# Reshaping a nanobody interface with YxlF

The starting design is a nanobody modelled against YxlF, a bacterial ABC transporter ATP-binding protein.

Target: MSIKVDNLTKAYGSQLAVDGISFSLLPGEIVGFLGPNGAGKSTTMKILTGYLTPTSGSARVADFDVMSQSLSARRAIGYLPEHNPLYLDMYVKEFLLFSGKLYGIKGDKLKARVDEMVSLCGLEVEKKKKIGQLSKGYRQRVGLAQSFLHDPSVLILDEPTTGLDPNQIQEIRELIRTAGNNKTVLFSTHIMQEVEALCDRVIIINKGKVVNDSTLDNLRQTGHTLEETFRELTR

Starting nanobody: QVQLVESGGGLVQAGDSLRLSCAASGRTSDLKAMGWFRQAPGKERERVASIFLSDGSTDYADSVKGRFTISRDNAKRTLYLQMNTLKPEDTAVYYCAALLLHFLEYWGQGTQVTVSS

This is the structural model for those sequences.
């Protein structure tokens, strides 16, 4: 299993942000984590990436326990958080070199990998600009380039297309498809069109609980649209 | 889980030297880099210098290169910034920062450096 979540719970006082959720991803799956804002998506992703400790339950990434094997699990993850912590005062190439050093990539290997990510993410013109000079869409490309840099097996992408215009959304979708090839991808969204565009499978979360886990093909065979299913399950 | 406390700021004259210290405590074993940032009145916070804990390599902002030196004492868990040939434009609050993977950051409260002409 590339991701395995077992009875995961996160409490903040009496509030359960995540309430006994279980799911798993096989290697190579692209899975949408769909739900309304506040449903537990970012909390779940922060637990998977080691930003939060769960109240109870367990999670594994690339067969590493996120609590007891935290460093090994984190190294297997390319993480794009909802609020991308880009250094606006750095040049794009400077930032990617800095990021690669955080993962211990050195010398000619680092330079070559950064050049590869600049090419893959379409940042050739932007690589000599400061990140603060970029549009939101190009900042998102930089964040994705950073998340791919250490060649993770698992991508965890929190709201990767939110706030982008339609042309930027299409470009980011294609980048995710290309870079996610032969990788496990879990991406969160509250936008059903993103699930339909990118995923074969959707996990719906509401009020901290998994309320659906199915392929889009299985949903279509029920005679209901994703929108109808989502509205019924998040009522 | 990481606390950072800066010290060594003060009022100096242009051309003087000053050494800043940052004591790190708490769970420091997972840190990947440490650095100094500064914020002058009315300006954005900017990176000054960074040190990578895996190999000790350093990076500097162009404005301080050749004048400032970042270093770390692993035994004391203390980060230093040696600031030589100080200029009035170096006047700022200086912040220590510690970084984990995925850019999880911890920050100190800052120490004031004022350079008079």
């Amino acid at each position: 299993m590339s991701i395995k979540v077992d009875n995961l719970t996160k409490a903040y006082g009496s509030q359960l942000a995540v309430d006994g959720i279980s799911f798993s991803l096989l290697p190579g799956e692209i899975v949408g984590f769909l739900g309304p804002n506040g449903a537990g998506k970012s909390t779940t992703m922060k637990i998977l990436t080691g930003y939060l400790t769960p109240t109870s339950g367990s999670a594994r990434v690339a067969d590493f326990d996120v609590m007891s094997q935290s460093l090994s699990a984190r190294r297997a993850i390319g993480y794009l958080p909802e609020h991308n912590p880009l250094y606006l005062d750095m040049y794009v190439k400077e930032f990617l070199l800095f990021s690669g050093k955080l993962y211990g990539i050195k010398g000619d290997k680092l330079k070559a990998r950064v050049d590869e990510m600049v090419s893959l993410c379409g940042l050739e013109v932007e690589k000599k600009k400061k990140i603060g000079q970029l549009s939101k869409g190009y900042r998102q490309r930089v964040g994705l380039a950073q998340s791919f840099l250490h060649d993770p097996s698992v991508l965890i992408l929190d709201e990767p297309t939110t706030g982008l215009d339609p042309n930027q959304i299409q470009e980011i979708r294609e980048l995710i498809r290309t870079a996610g090839n032969n990788k496990t991808v879990l991406f969160s969204t509250h936008i059903m069109q993103e699930v339909e565009a990118l995923c074969d499978r959707v996990i719906i979360i509401n009020k901290g609980k998994v309320v659906n886990d199915s392929t889009l093909d299985n949903l279509r065979q029920t005679g209901h649209t994703l929108e109808e299913t989502f509205r019924e399950l998040t009522r | 889980q990481v606390q950072l406390v800066e010290s060594g700021g003060g009022l100096v004259q242009a051309g003087d030297s000053l050494r800043l210290s940052c004591a790190a405590s708490g769970r420091t074993s997972d840190l990947k880099a440490m650095g100094w940032f500064r914020q002058a009145p009315g300006k954005e916070r900017e990176r000054v210098a960074s040190i990578f804990l895996s190999d000790g390599s350093t990076d500097y902002a162009d404005s301080v290169k050749g004048r400032f030196t970042i270093s770390r004492d692993n035994a004391k868990r203390t980060l230093y910034l040696q600031m030589n040939t100080l200029k009035p434009e170096d006047t700022a609050v200086y912040y220590c920062a510690a970084l984990l993977l995925h850019f999880l950051e911890y920050w100190g409260q800052g120490t004031q450096v004022t350079v008079s002409s």

Numbering runs sequentially along each chain, and residues belong to the nanobody unless labelled as the target's. In CDR3, Phe103 rests among target Pro85, Tyr87, Phe95 and Phe98, while Leu101 and His102 lie against target Arg74 and Tyr103. In CDR2, Phe52 covers target Phe98, Lys101 and Leu102. Salt bridges join Asp59 to target Lys101 and framework Arg47 to target Glu94.

All structures and binding changes here are computer predictions, not measurements. Each mutant is built from the incumbent, the best design so far, and compared with it.

## Mutant 1

What happens with Ala33 to Phe, Leu99 to Gln and Leu101 to Val?

Result: The mutant comes out far behind in the prediction. Leu99 normally contacts target Phe98, and Leu101 target Leu102 and Tyr103. Polar or shorter replacements may cover these poorly, but without a reliable pose the cause is uncertain.

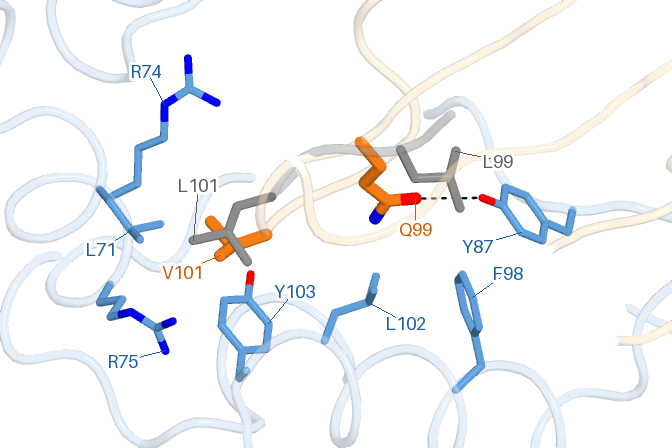
Leu101 to Val and Leu99 to Gln near target Phe98 and Tyr103, with old side chains gray, new ones orange and target residues blue. Only one of the repeated predictions is pictured each time, with dashes for its possible hydrogen bonds; only those that persist from model to model count as bonds in the text.

## Mutant 2

How do Leu100 to Glu and Phe103 to Gly fare?

Result: The modelled interaction gets weaker. Glu100 gains a salt bridge to target Arg74, but glycine vacates the largely hydrophobic patch around target Phe95, which probably costs more.

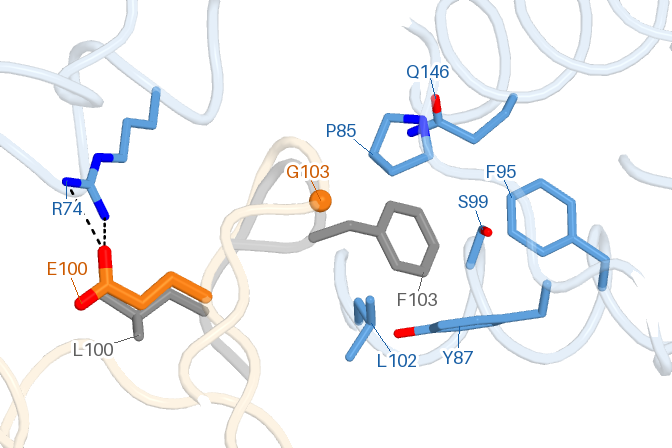
Phe103 to Gly and Leu100 to Glu, with target Arg74, Pro85 and Phe95.

## Mutant 3

What does Leu104 to Arg do?

Result: It is predicted to be neutral, so the incumbent stays. Arginine keeps the contact with target Tyr51 and hydrogen-bonds to the backbone of target Gly50. Repulsion from nearby target Arg74 may offset that gain.

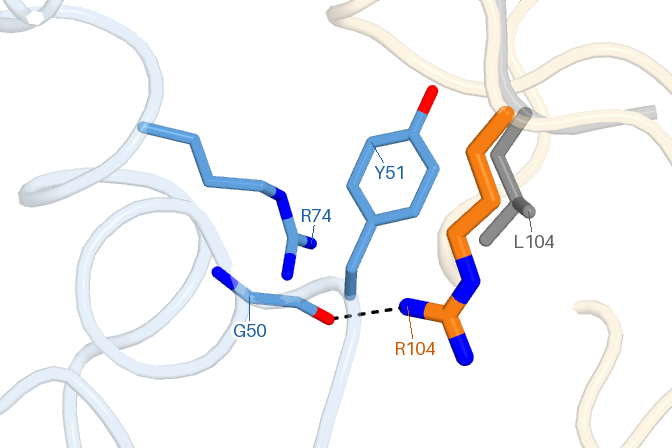
Leu104 to Arg beside target Gly50, Tyr51 and Arg74.

## Mutant 4

What follows from Lys32 to Tyr, His102 to Gly and Glu105 to Asp?

Result: The combination is predicted to be deleterious. Tyr32 in CDR1 reaches target Leu71 and Leu102, but the nanobody shifts and position 105 loses its hydrogen bond to target Tyr87. Removing histidine's contacts with target Arg74, Ile77 and Tyr79 plausibly loosens an anchor.

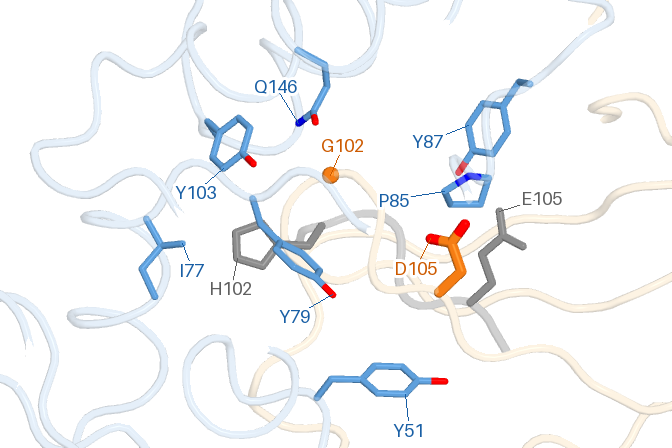
His102 to Gly and Glu105 to Asp, with target Ile77, Tyr79 and Tyr87.

## Mutant 5

What about Ser57 to Gly, Asp59 to Lys and Glu105 to Asn?

Result: This mutant falls behind in the prediction. Reversing the charge at 59 removes the salt bridge to target Lys101, and Arg47 loses its bridge to target Glu94. Both losses may contribute.

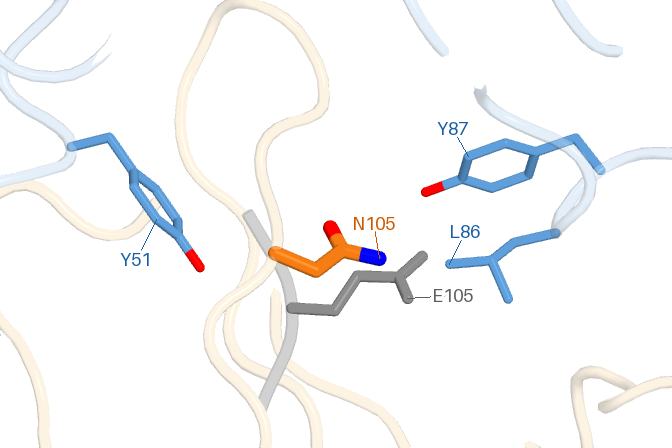
Glu105 to Asn near target Tyr51 and Tyr87.

## Mutant 6

How does the design respond to Phe52 to Asn, Ser57 to Asp and Glu105 to Lys?

Result: The modelled interaction weakens. Asp57 takes over from Asp59 in pairing with target Lys101, but Arg47's salt bridge disappears. Small, polar Asn52 also gives up the ring's broad packing, a likely cost.

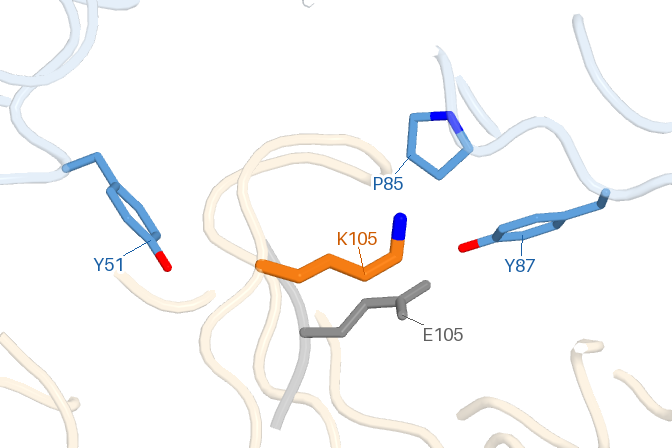
Glu105 to Lys near target Tyr51, Pro85 and Tyr87.

## Mutant 7

What is the effect of Leu101 to Trp and Leu104 to Trp?

Result: The pair comes out behind in the prediction. Trp104 hydrogen-bonds to target Tyr87, but leaves target Tyr51, while Trp101 loses target Leu102. His102 also parts from target Arg74, suggesting that the bulky rings disturb the loop's seating.

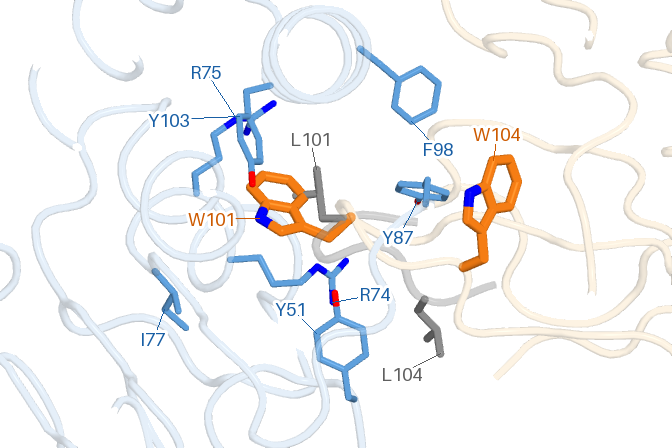
Leu101 to Trp and Leu104 to Trp among target Tyr51, Arg74 and Tyr87.

## Mutant 8

Where do His102 to Leu and Glu105 to Ser lead?

Result: The modelled interaction gets stronger, making this the incumbent. Leucine gives up histidine's side-chain hydrogen bonds, yet still nestles against target Arg74, Ile77 and Tyr79 and adds target Thr49. Ser105 lets go of target Tyr87. A nonpolar residue may suit position 102 better, though neither substitution is tested alone.

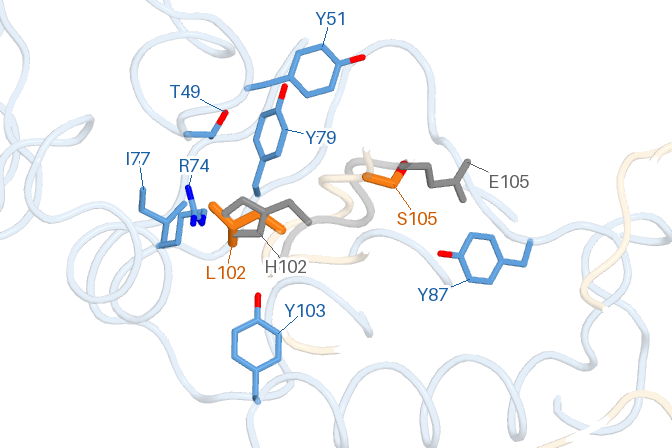
His102 to Leu and Glu105 to Ser, with target Thr49, Ile77, Tyr79 and Tyr87.

## Mutant 9

What comes of Phe52 to Leu, Leu100 to Phe and Leu102 to Phe?

Result: Together they are predicted to be strongly deleterious. Leu52 loses target Phe98 and Leu102, while Phe100 only grazes the surface. Phe102 keeps leucine's neighbours, but Leu101 slips off target Leu71 and Arg75. Lost CDR2 packing and CDR3 crowding are both possible causes.

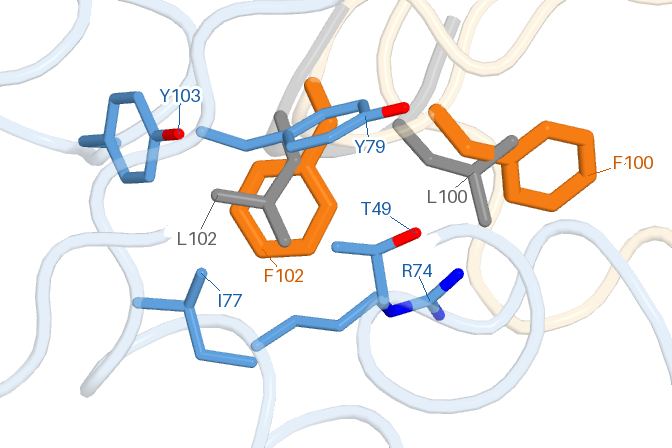
Leu102 to Phe and Leu100 to Phe near target Arg74, Ile77 and Tyr79.

## Mutant 10

What does Leu104 to Arg do in the current incumbent?

Result: It comes out ahead in the prediction and is kept. As in mutant 3, arginine retains target Tyr51 and adds a hydrogen bond to the backbone of target Gly50. These contacts do not explain the different outcome, which apparently depends on the substitutions at 102 and 105.

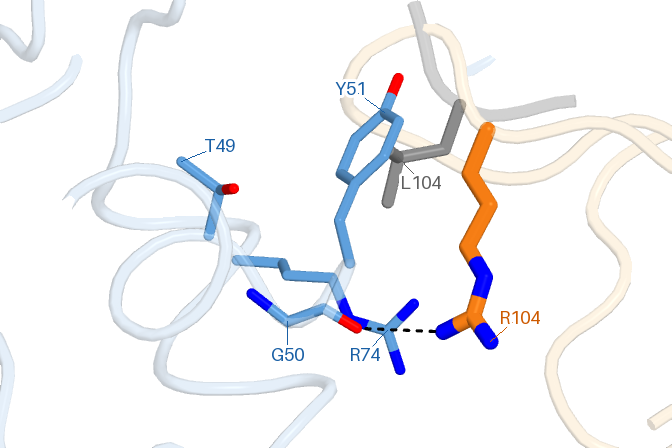
Leu104 to Arg with target Thr49, Gly50, Tyr51 and Arg74.

## Mutant 11

How do Asp55 to Ser, Asp59 to Gly and Phe103 to Trp perform?

Result: The prediction puts this mutant behind. Salt bridges to target Lys106 and Lys101 vanish. The nanobody also shifts, with Trp103 taking its neighbour's place at target Thr49 and Tyr79, perhaps because tryptophan fits the original site poorly.

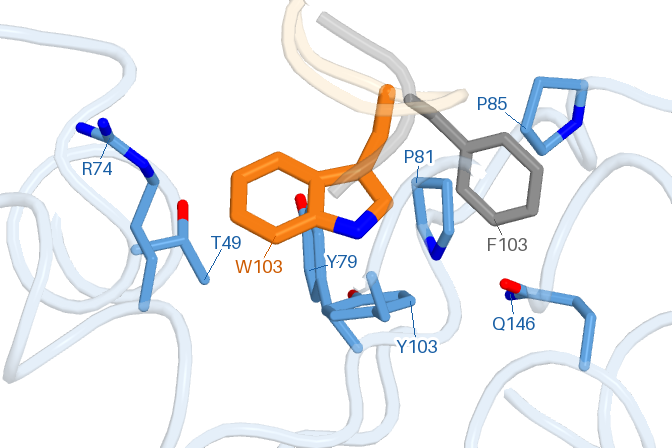
Phe103 to Trp, with target Thr49, Tyr79, Pro81 and Pro85.

## Mutant 12

Does Leu31 to Asp, in CDR1, make a difference?

Result: It is predicted to be deleterious. Neither residue touches the target consistently, so the contacts offer no explanation.

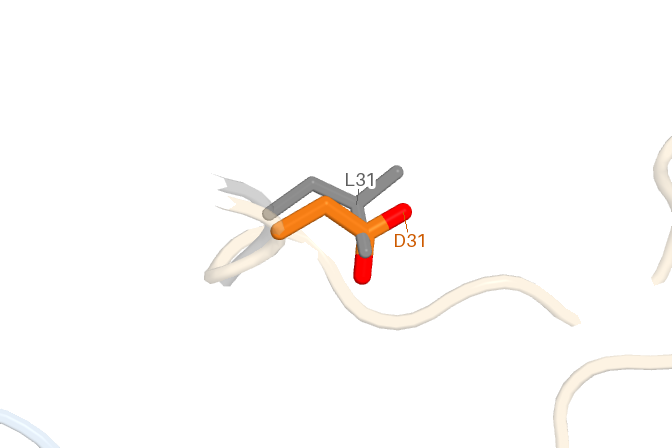
Leu31 to Asp, with no target residue near enough to draw.

## Mutant 13

What happens with Lys32 to Met, Leu99 to Phe and Phe103 to Leu?

Result: The modelled interaction strengthens, and all three carry forward. Met32 stays against target Leu102 while removing a positive charge near target Arg75. Phe99 keeps target Phe98 and adds target Tyr87, and Leu103 preserves contacts with target Pro81, Pro85, Phe95 and Gln146. Less repulsion and wider aromatic packing may both help.

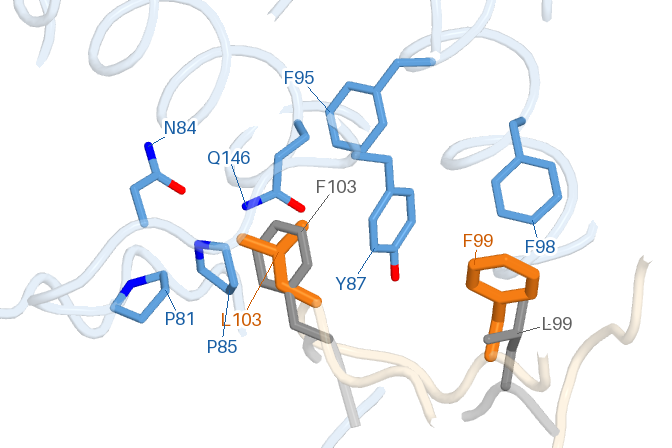
Phe103 to Leu and Leu99 to Phe among target Pro85, Tyr87, Phe95 and Phe98.

## Mutant 14

What follows from Asp30 to Gly and Arg104 to Gly?

Result: The modelled interaction gets much weaker. Position 30 loses its salt bridge to target Arg74, and position 104 its hold on target Gly50 and Tyr51. Glycine may also make both loops more flexible.

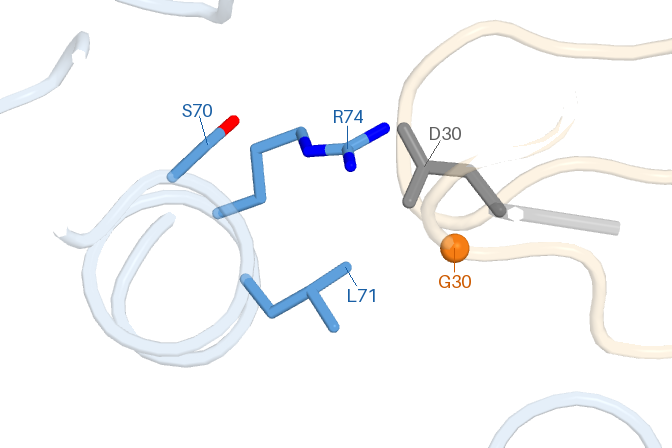
Asp30 to Gly beside target Ser70, Leu71 and Arg74.

## What this target wants

The best design is mutant 13, far ahead of the start in the prediction. It carries Lys32 to Met, Leu99 to Phe, His102 to Leu, Phe103 to Leu, Leu104 to Arg and Glu105 to Ser.

Final nanobody: QVQLVESGGGLVQAGDSLRLSCAASGRTSDLMAMGWFRQAPGKERERVASIFLSDGSTDYADSVKGRFTISRDNAKRTLYLQMNTLKPEDTAVYYCAAFLLLLRSYWGQGTQVTVSS

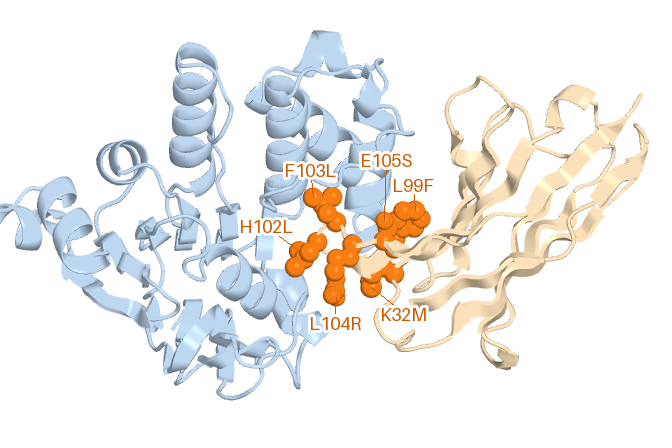
The final complex, with the target pale blue, the nanobody pale orange and substituted side chains as orange spheres.

The predictions favor a hydrophobic CDR3 core: Phe99 against target Tyr87 and Phe98, with leucines at 101, 102 and 103 meeting target Tyr103, Tyr79 and Phe95, respectively. Aromatic Phe52 and uncharged Met32 extend this surface, and Arg104 helps once Leu102 and Ser105 are present.

Around that core, the favored design pairs opposite charges: Asp30, Asp55 and Asp59 with target Arg74, Lys106 and Lys101, and Arg45 and Arg47 with target Asp89 and Glu94.

The predictions disfavor glycine at 102–104, smaller residues at 52, tryptophan at 101, 103 or 104, Asp31, and removal of the salt-bridging aspartates. Most of these warnings come from combined substitutions, so they are tentative for any single position.